Side-chain edits in a minibinder against a bacterial CENP-V/GFA domain-containing protein

The binder covers a surface of short strands and surrounding loops on a bacterial CENP-V/GFA domain-containing protein, where nonpolar side chains lie among acidic residues and exposed backbone. It is a helical minibinder of 94 residues and meets this surface mainly with its first two helices. All structures and binding outcomes described here are computed predictions, and none is measured in an assay.

Target sequence: MDTPSLDSNSDTHPGGCLCGNIRYVATGHPVVVAHCHCEDCQRLSGAGHTTGAMFATTHFEISGNFAEYTLVSSAGNQVTKVFCPTCGSPILGKNDGMEGLVTVSLGTMDDSSGFDPEVVIFANNRKPWDIMSDTLATFPEQPKWSPENTR

Starting binder sequence: GDEEILKQIERLENIVRRLLEYAEKNPDPKNMKLFYGMFVGYALSMLYEKLSEEGKELVRKRHEKLMEAWEEVKKAKSPEEIKKIVKKVKKILN

Backbone model:
Amino acid sequence: MDTPSLDSNSDTHPGGCLCGNIRYVATGHPVVVAHCHCEDCQRLSGAGHTTGAMFATTHFEISGNFAEYTLVSSAGNQVTKVFCPTCGSPILGKNDGMEGLVTVSLGTMDDSSGFDPEVVIFANNRKPWDIMSDTLATFPEQPKWSPENTR
Amino acid sequence: GDEEILKQIERLENIVRRLLEYAEKNPDPKNMKLFYGMFVGYALSMLYEKLSEEGKELVRKRHEKLMEAWEEVKKAKSPEEIKKIVKKVKKILN
């Protein structure tokens, strides 16, 4: 049986908020699926982390009445969180340092069983009660890279 | 041991392949520096250093080429340069 080396997957991944006012469809494979334990993600999720699947905006469509909250990350980028103002469901995040990408809250997908988290970021912020697999690629925080600061 | 580390390297390389597919269609030096730096410059490098010398020998050639490409990514200033690097790294990972 042949294993394809490149997945031209056209699968769709619908989802939305708890009350149904917001619906979306993501298409294809996410760029990455990650757990984030930063303090902002803890507060925004109300848990020890968020789990997000990153998609190109050209592969993502959303409808409904959503609200936005914008904050400045530790890296100095504007981060916008999109959520349902009626039921509170966190839907996605955008980072102006990563143009053309959205990170969809995995828990809002109708069927997320085919997604496997691959990465843990901001692991230094992980609470002891929030157990994570030790087989995932783990980053103490989000690395910063520039010609002047690279190792 | 080495077997588990090599499995983790393979998982990271699959992430890099997906990032390269994205970057080929959306070449951006800022995005490329962020993602390539995270997954190759930091994560793959850390896993590589954990390997025994015997384990390193299994992947040394590929690892060195990926790190050479990281130096190119750090210097890249245009989408055209990013497209060229993406094609090179895709060949390294095939």

Each variant is made from, and compared with, the current lead, meaning the best design up to that point.

1. Q: Binder E49, on helix 2, makes no lasting contact with the target. Does E49D improve predicted binding, or is it a liability? A: Neither; it is neutral, and the current lead stands. D49 forms a salt bridge with target R151. That arginine ends the target chain, where mobility and exposure to water probably make an ion pair worth little.

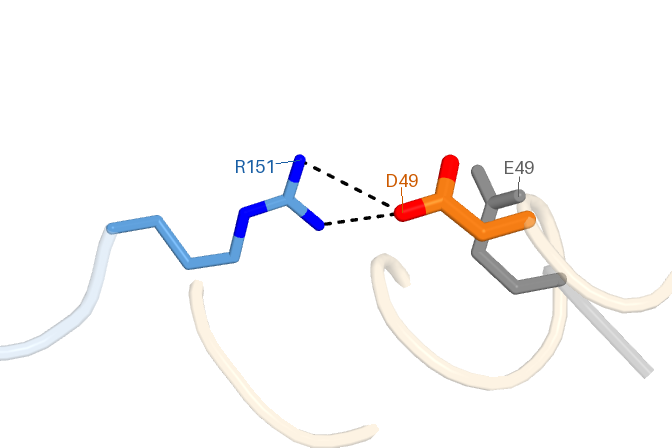
E49D beside target R151, with the old side chain in gray, the new one in orange and target residues in blue. Throughout, dashed lines are the polar contacts of just the one model drawn; the text counts only contacts that most of the models share.

2. Q: Binder L12, on helix 1, rests against target A137, and binder Y42, on helix 2, lies against target F139, P140, P143 and W145. Do L12E and Y42W together leave binding intact? A: No, they severely impair predicted binding, and both are dropped. The binder can no longer be placed reliably on the target, so its new contacts are unknown. A charge at a nonpolar contact or an oversized ring could be responsible, but the two effects cannot be separated.

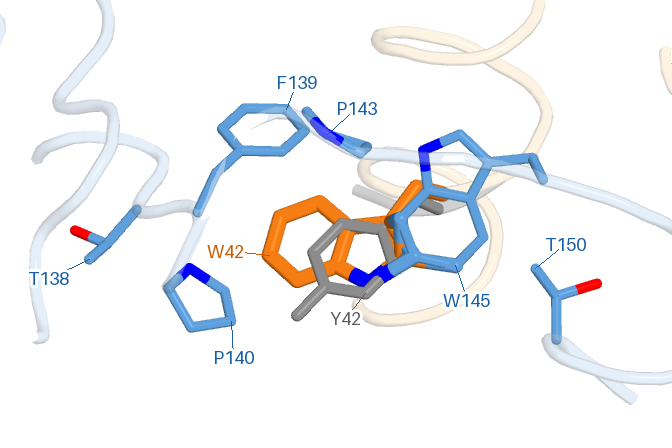
Y42W among target F139, P140, P143 and W145.

3. Q: Binder L34, on helix 2, touches target M98. Is this binder improved by L34N? A: It appears so in the prediction, and the variant becomes the current lead. N34 hydrogen-bonds to the backbone of target G97. Elsewhere, binder Q8, F39 and M46 gain contact with target A137, V32 and F139 respectively, while binder Y42 loses target P140. An amide probably suits this exposed loop backbone better than leucine, whose side chain cannot form hydrogen bonds.

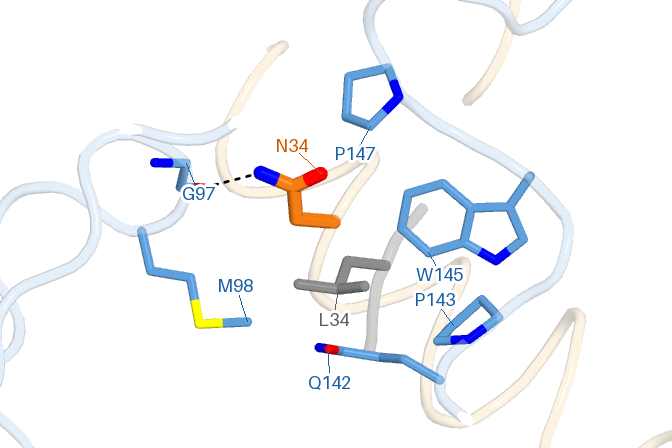
L34N near target G97, M98, Q142 and P143.

4. Q: Binder A43, on helix 2, sits against target F139. Would the A43M variant be preferred over the current lead for engaging the target? A: Yes, it is predicted to bind better, and A43M is carried forward. M43 has the same partner, target F139. Its longer, flexible side chain plausibly fills the space beside the aromatic ring more completely than a methyl group does.

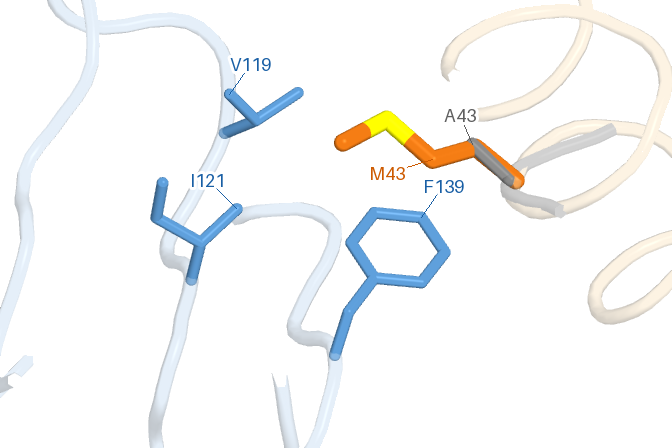
A43M with target V119, I121 and F139.

5. Q: Binder L47, one turn further along helix 2, also leans on target F139. Does L47P improve binding, or is it a liability? A: It is predicted to be a large liability, so leucine stays. P47 has no persistent target contact. Binder Q8 loses its hydrogen bond to the backbone of target T135, and binder R18 and F39 part from target L6 and V32, although binder N34 gains packing against target G97. Proline cannot donate a backbone hydrogen bond and likely distorts the helix, which would explain such widespread changes.

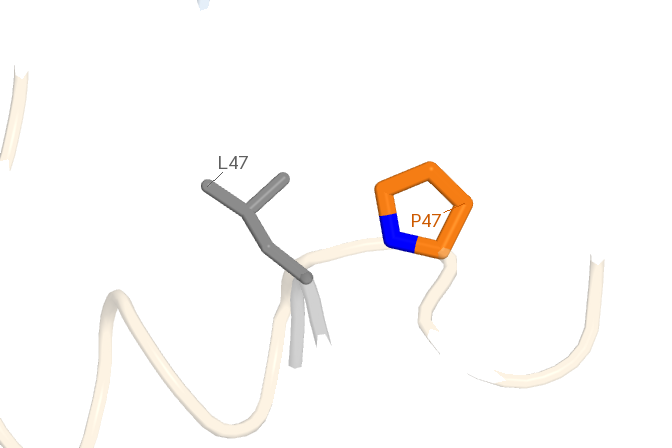
L47P, with the old binder laid onto the new pose and no target residue near enough to be drawn.

6. Q: Binder Y22, on helix 1, contacts target A56 and L101 and hydrogen-bonds to the backbone of target E99 and G100. Does Y22F leave binding intact? A: Yes, and it improves predicted binding, giving a new current lead. F22 gives up the hydrogen bonds and nestles against target A56, G100 and L101. The ring seems to be the useful part, and the hydroxyl's bonds may not repay the cost of removing it from water.

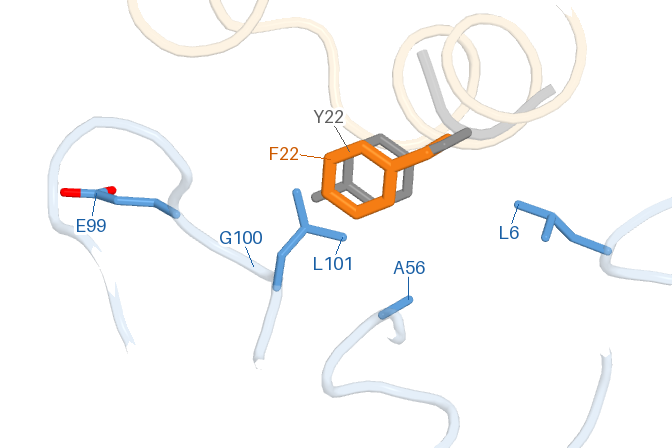
Y22F beside target A56, E99, G100 and L101.

7. Q: Binder D28 lies in a loop and has no regular partner on the target. Is this binder improved by D28K? A: It appears not; computed binding hardly changes, and the edit is not kept. K28 makes a salt bridge with target E99. The charges are complementary, but water probably competes well for both at the rim of the interface.

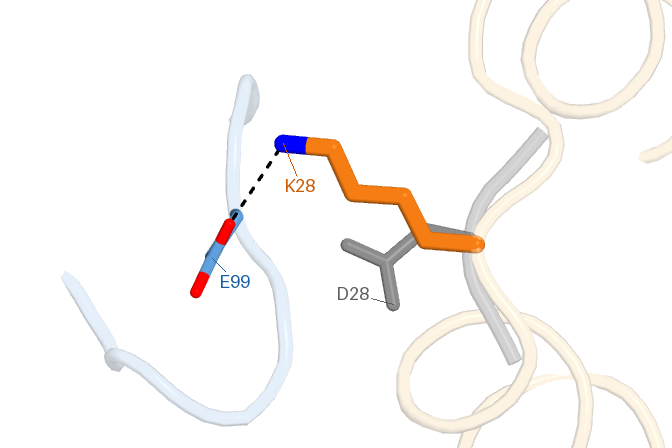
D28K and target E99.

8. Q: On helix 2, binder N31 touches target M98 and hydrogen-bonds to the backbone of target E99. Binder Y42 lies against target F139, E141 and P143 and bonds to the E141 backbone. Would a variant with N31L and Y42E be preferred over the current lead? A: No, the current lead is predicted to bind better and is retained. L31 keeps the M98 contact without the hydrogen bond, and E42 has no stable hold on the target. Binder M46 and L47 also lose target P140 and F139 respectively. Losing the ring, the amide or both could account for the decline.

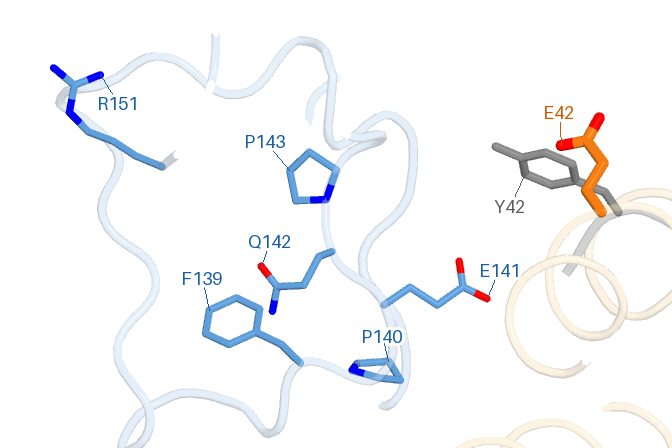
Y42E with target F139, P140, E141, Q142 and P143.

9. Q: Binder R18, on helix 1, touches target L6, H29 and V31, hydrogen-bonds to the backbone of target P30 and V31, and forms a salt bridge with target E118. Does R18A improve binding, or is it a liability? A: It is a liability in the model, and arginine stays. A18 retains only the contact with target V31. Arginine likely earns its place by combining reach, hydrogen-bond donors and positive charge, none of which alanine supplies.

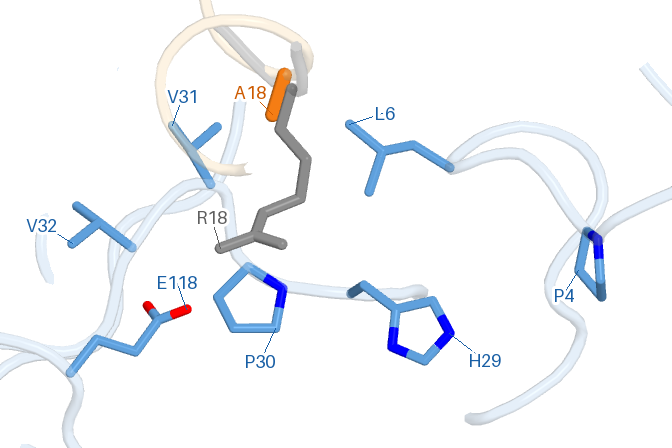
R18A among target L6, H29, P30, V31 and E118.

10. Q: Binder R18 holds that same network, and binder L47 rests on target F139. Do R18T and L47I together leave binding intact? A: No, predicted binding falls sharply, and neither edit is kept. T18 touches target L6 and V31 but lacks the hydrogen bonds and salt bridge, while I47 still meets target F139. The missing arginine probably contributes, given the R18A result. Both new residues are also beta-branched and less suited to helices, but the share of each edit is unknown.

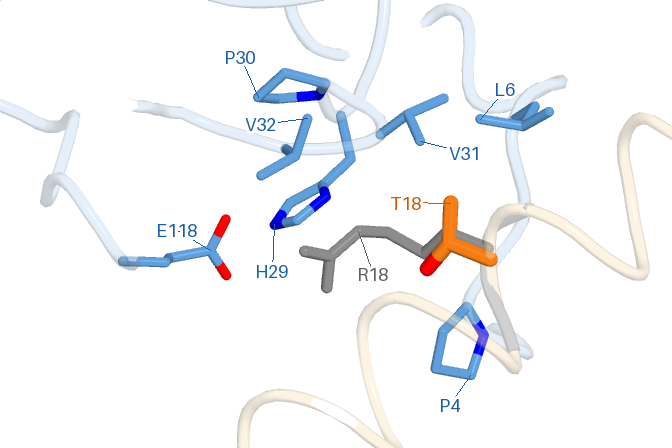
R18T near target L6, H29, P30, V31 and E118.

11. Q: Binder E4, on helix 1, only grazes target T135, and binder G37, on helix 2, has no consistent target contact. Is this binder improved by E4L with G37E? A: It appears so; predicted binding improves, and both edits enter the current lead. L4 settles against target T135, E37 brushes target P143 and W145, and binder N31 adds packing against target E99. The leucine contact may help, and replacing glycine may steady the helix, but neither edit is tested alone.

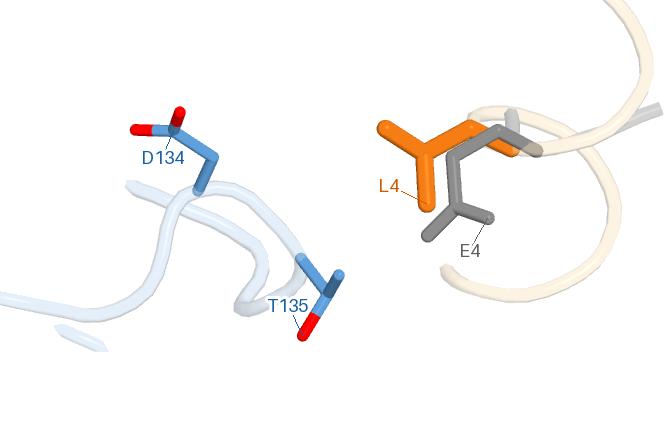
E4L beside target D134 and T135.

12. Q: Binder L12 now sits against target V119. Would the L12Y variant be preferred over the current lead for engaging the target? A: No, the current lead is predicted to bind far better, so L12 remains. Y12 reaches target V119, A137 and F139. Binder E21 gains contacts with target S5 and L6, including a backbone hydrogen bond to the latter, while binder L4 and M46 lose target T135 and P140. The added contacts do not explain the drop. The bulky, polar-tipped ring may fit poorly here and shift the binder.

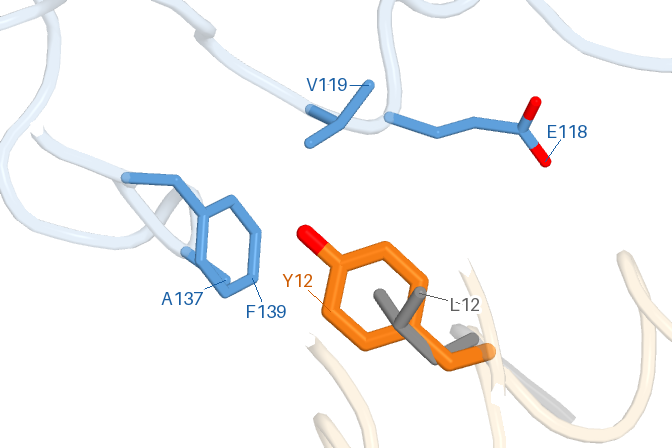
L12Y with target E118, V119, A137 and F139.

13. Q: Binder N31 contacts target M98 and E99 and hydrogen-bonds to the E99 backbone. Does N31K improve binding, or is it a liability? A: It is a predicted liability and is set aside. K31 keeps both interactions with target E99 but loses M98. Compact asparagine seems able to pack against M98 and bond to the backbone at once, whereas lysine and the earlier leucine each manage only one of these.

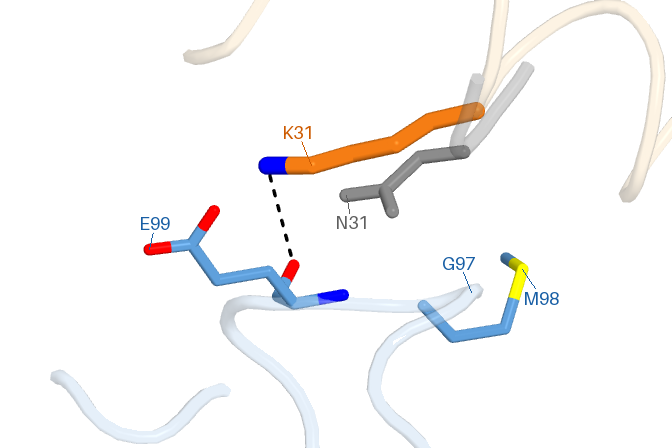
N31K next to target G97, M98 and E99.

14. Q: On helix 1, binder Q8 hydrogen-bonds to the backbone of target T135 and touches target A137, while binder K25 forms a salt bridge with target D7. Do Q8W and K25R leave binding intact? A: Yes, predicted binding is essentially untouched, and the current lead stays as it is. W8 keeps the hydrogen bond and spreads over target T135, L136 and A137, and R25 preserves the salt bridge. Binder E21 gains target L6, while binder L4 loses target T135. The original polar interactions survive, and the packing changes may offset each other.

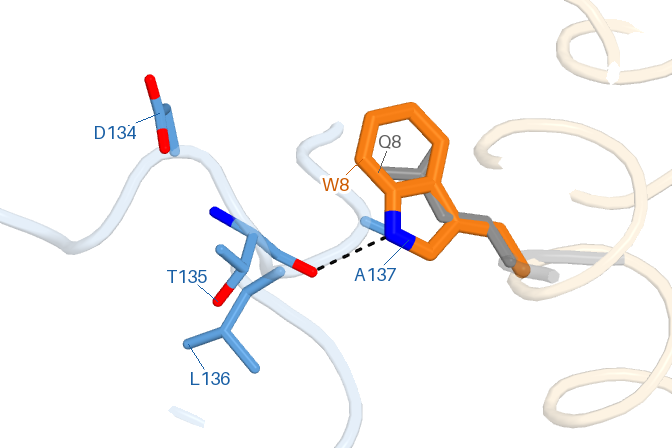
Q8W along target D134, T135, L136 and A137.

15. Q: Binder F22 lies against target A56, G100 and L101. Is this binder improved by F22N? A: It appears not; predicted binding worsens, and phenylalanine stays. N22 makes only glancing contact with target A56 and L101. Together with the tyrosine comparison, this suggests that the patch favors a large, wholly nonpolar side chain.

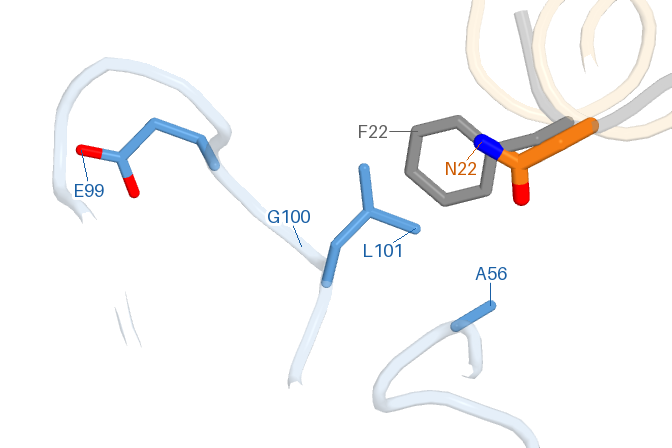
F22N with target A56, E99, G100 and L101.

The best design overall is variant 11, which carries E4L, Y22F, L34N, G37E and A43M. It is predicted to bind far better than the starting binder, and its interface is modelled with confidence.

Final binder sequence: GDELILKQIERLENIVRRLLEFAEKNPDPKNMKNFYEMFVGYMLSMLYEKLSEEGKELVRKRHEKLMEAWEEVKKAKSPEEIKKIVKKVKKILN

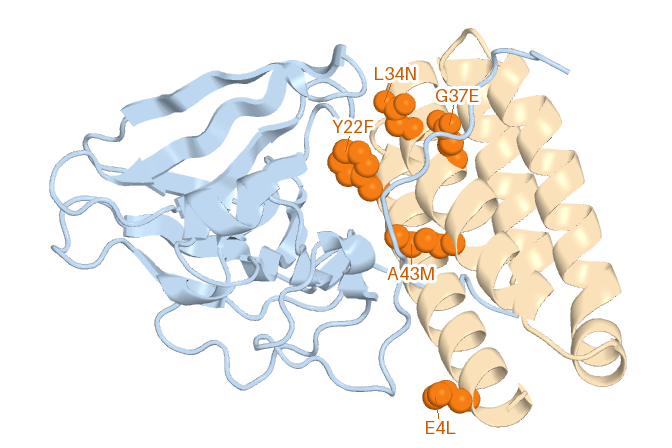
The whole final complex, with the target in pale blue, the binder in pale orange and the side chains that differ from the start as orange spheres.

Against this target, the predictions favor nonpolar side chains matched in size to their sites. On binder helix 1, that means phenylalanine at 22 against target A56 and L101, and leucine at 12 against target V119. On helix 2, the favored design gathers Y42, M43, M46 and L47 around target F139, with methionine preferred to alanine at 43, although Y42 is only ever changed alongside another residue. Binder L4 and E37 are favored as a pair.

The favored polar residues reach the target's backbone: binder R18 bonds to target P30 and V31 while pairing with E118, and binder N31 and N34 bond to target E99 and G97. Extra salt bridges from binder positions 28 and 49 bring no predicted gain. The predictions argue against proline at binder position 47, tyrosine at 12, a short side chain at 18, lysine at 31 and a small polar residue at 22.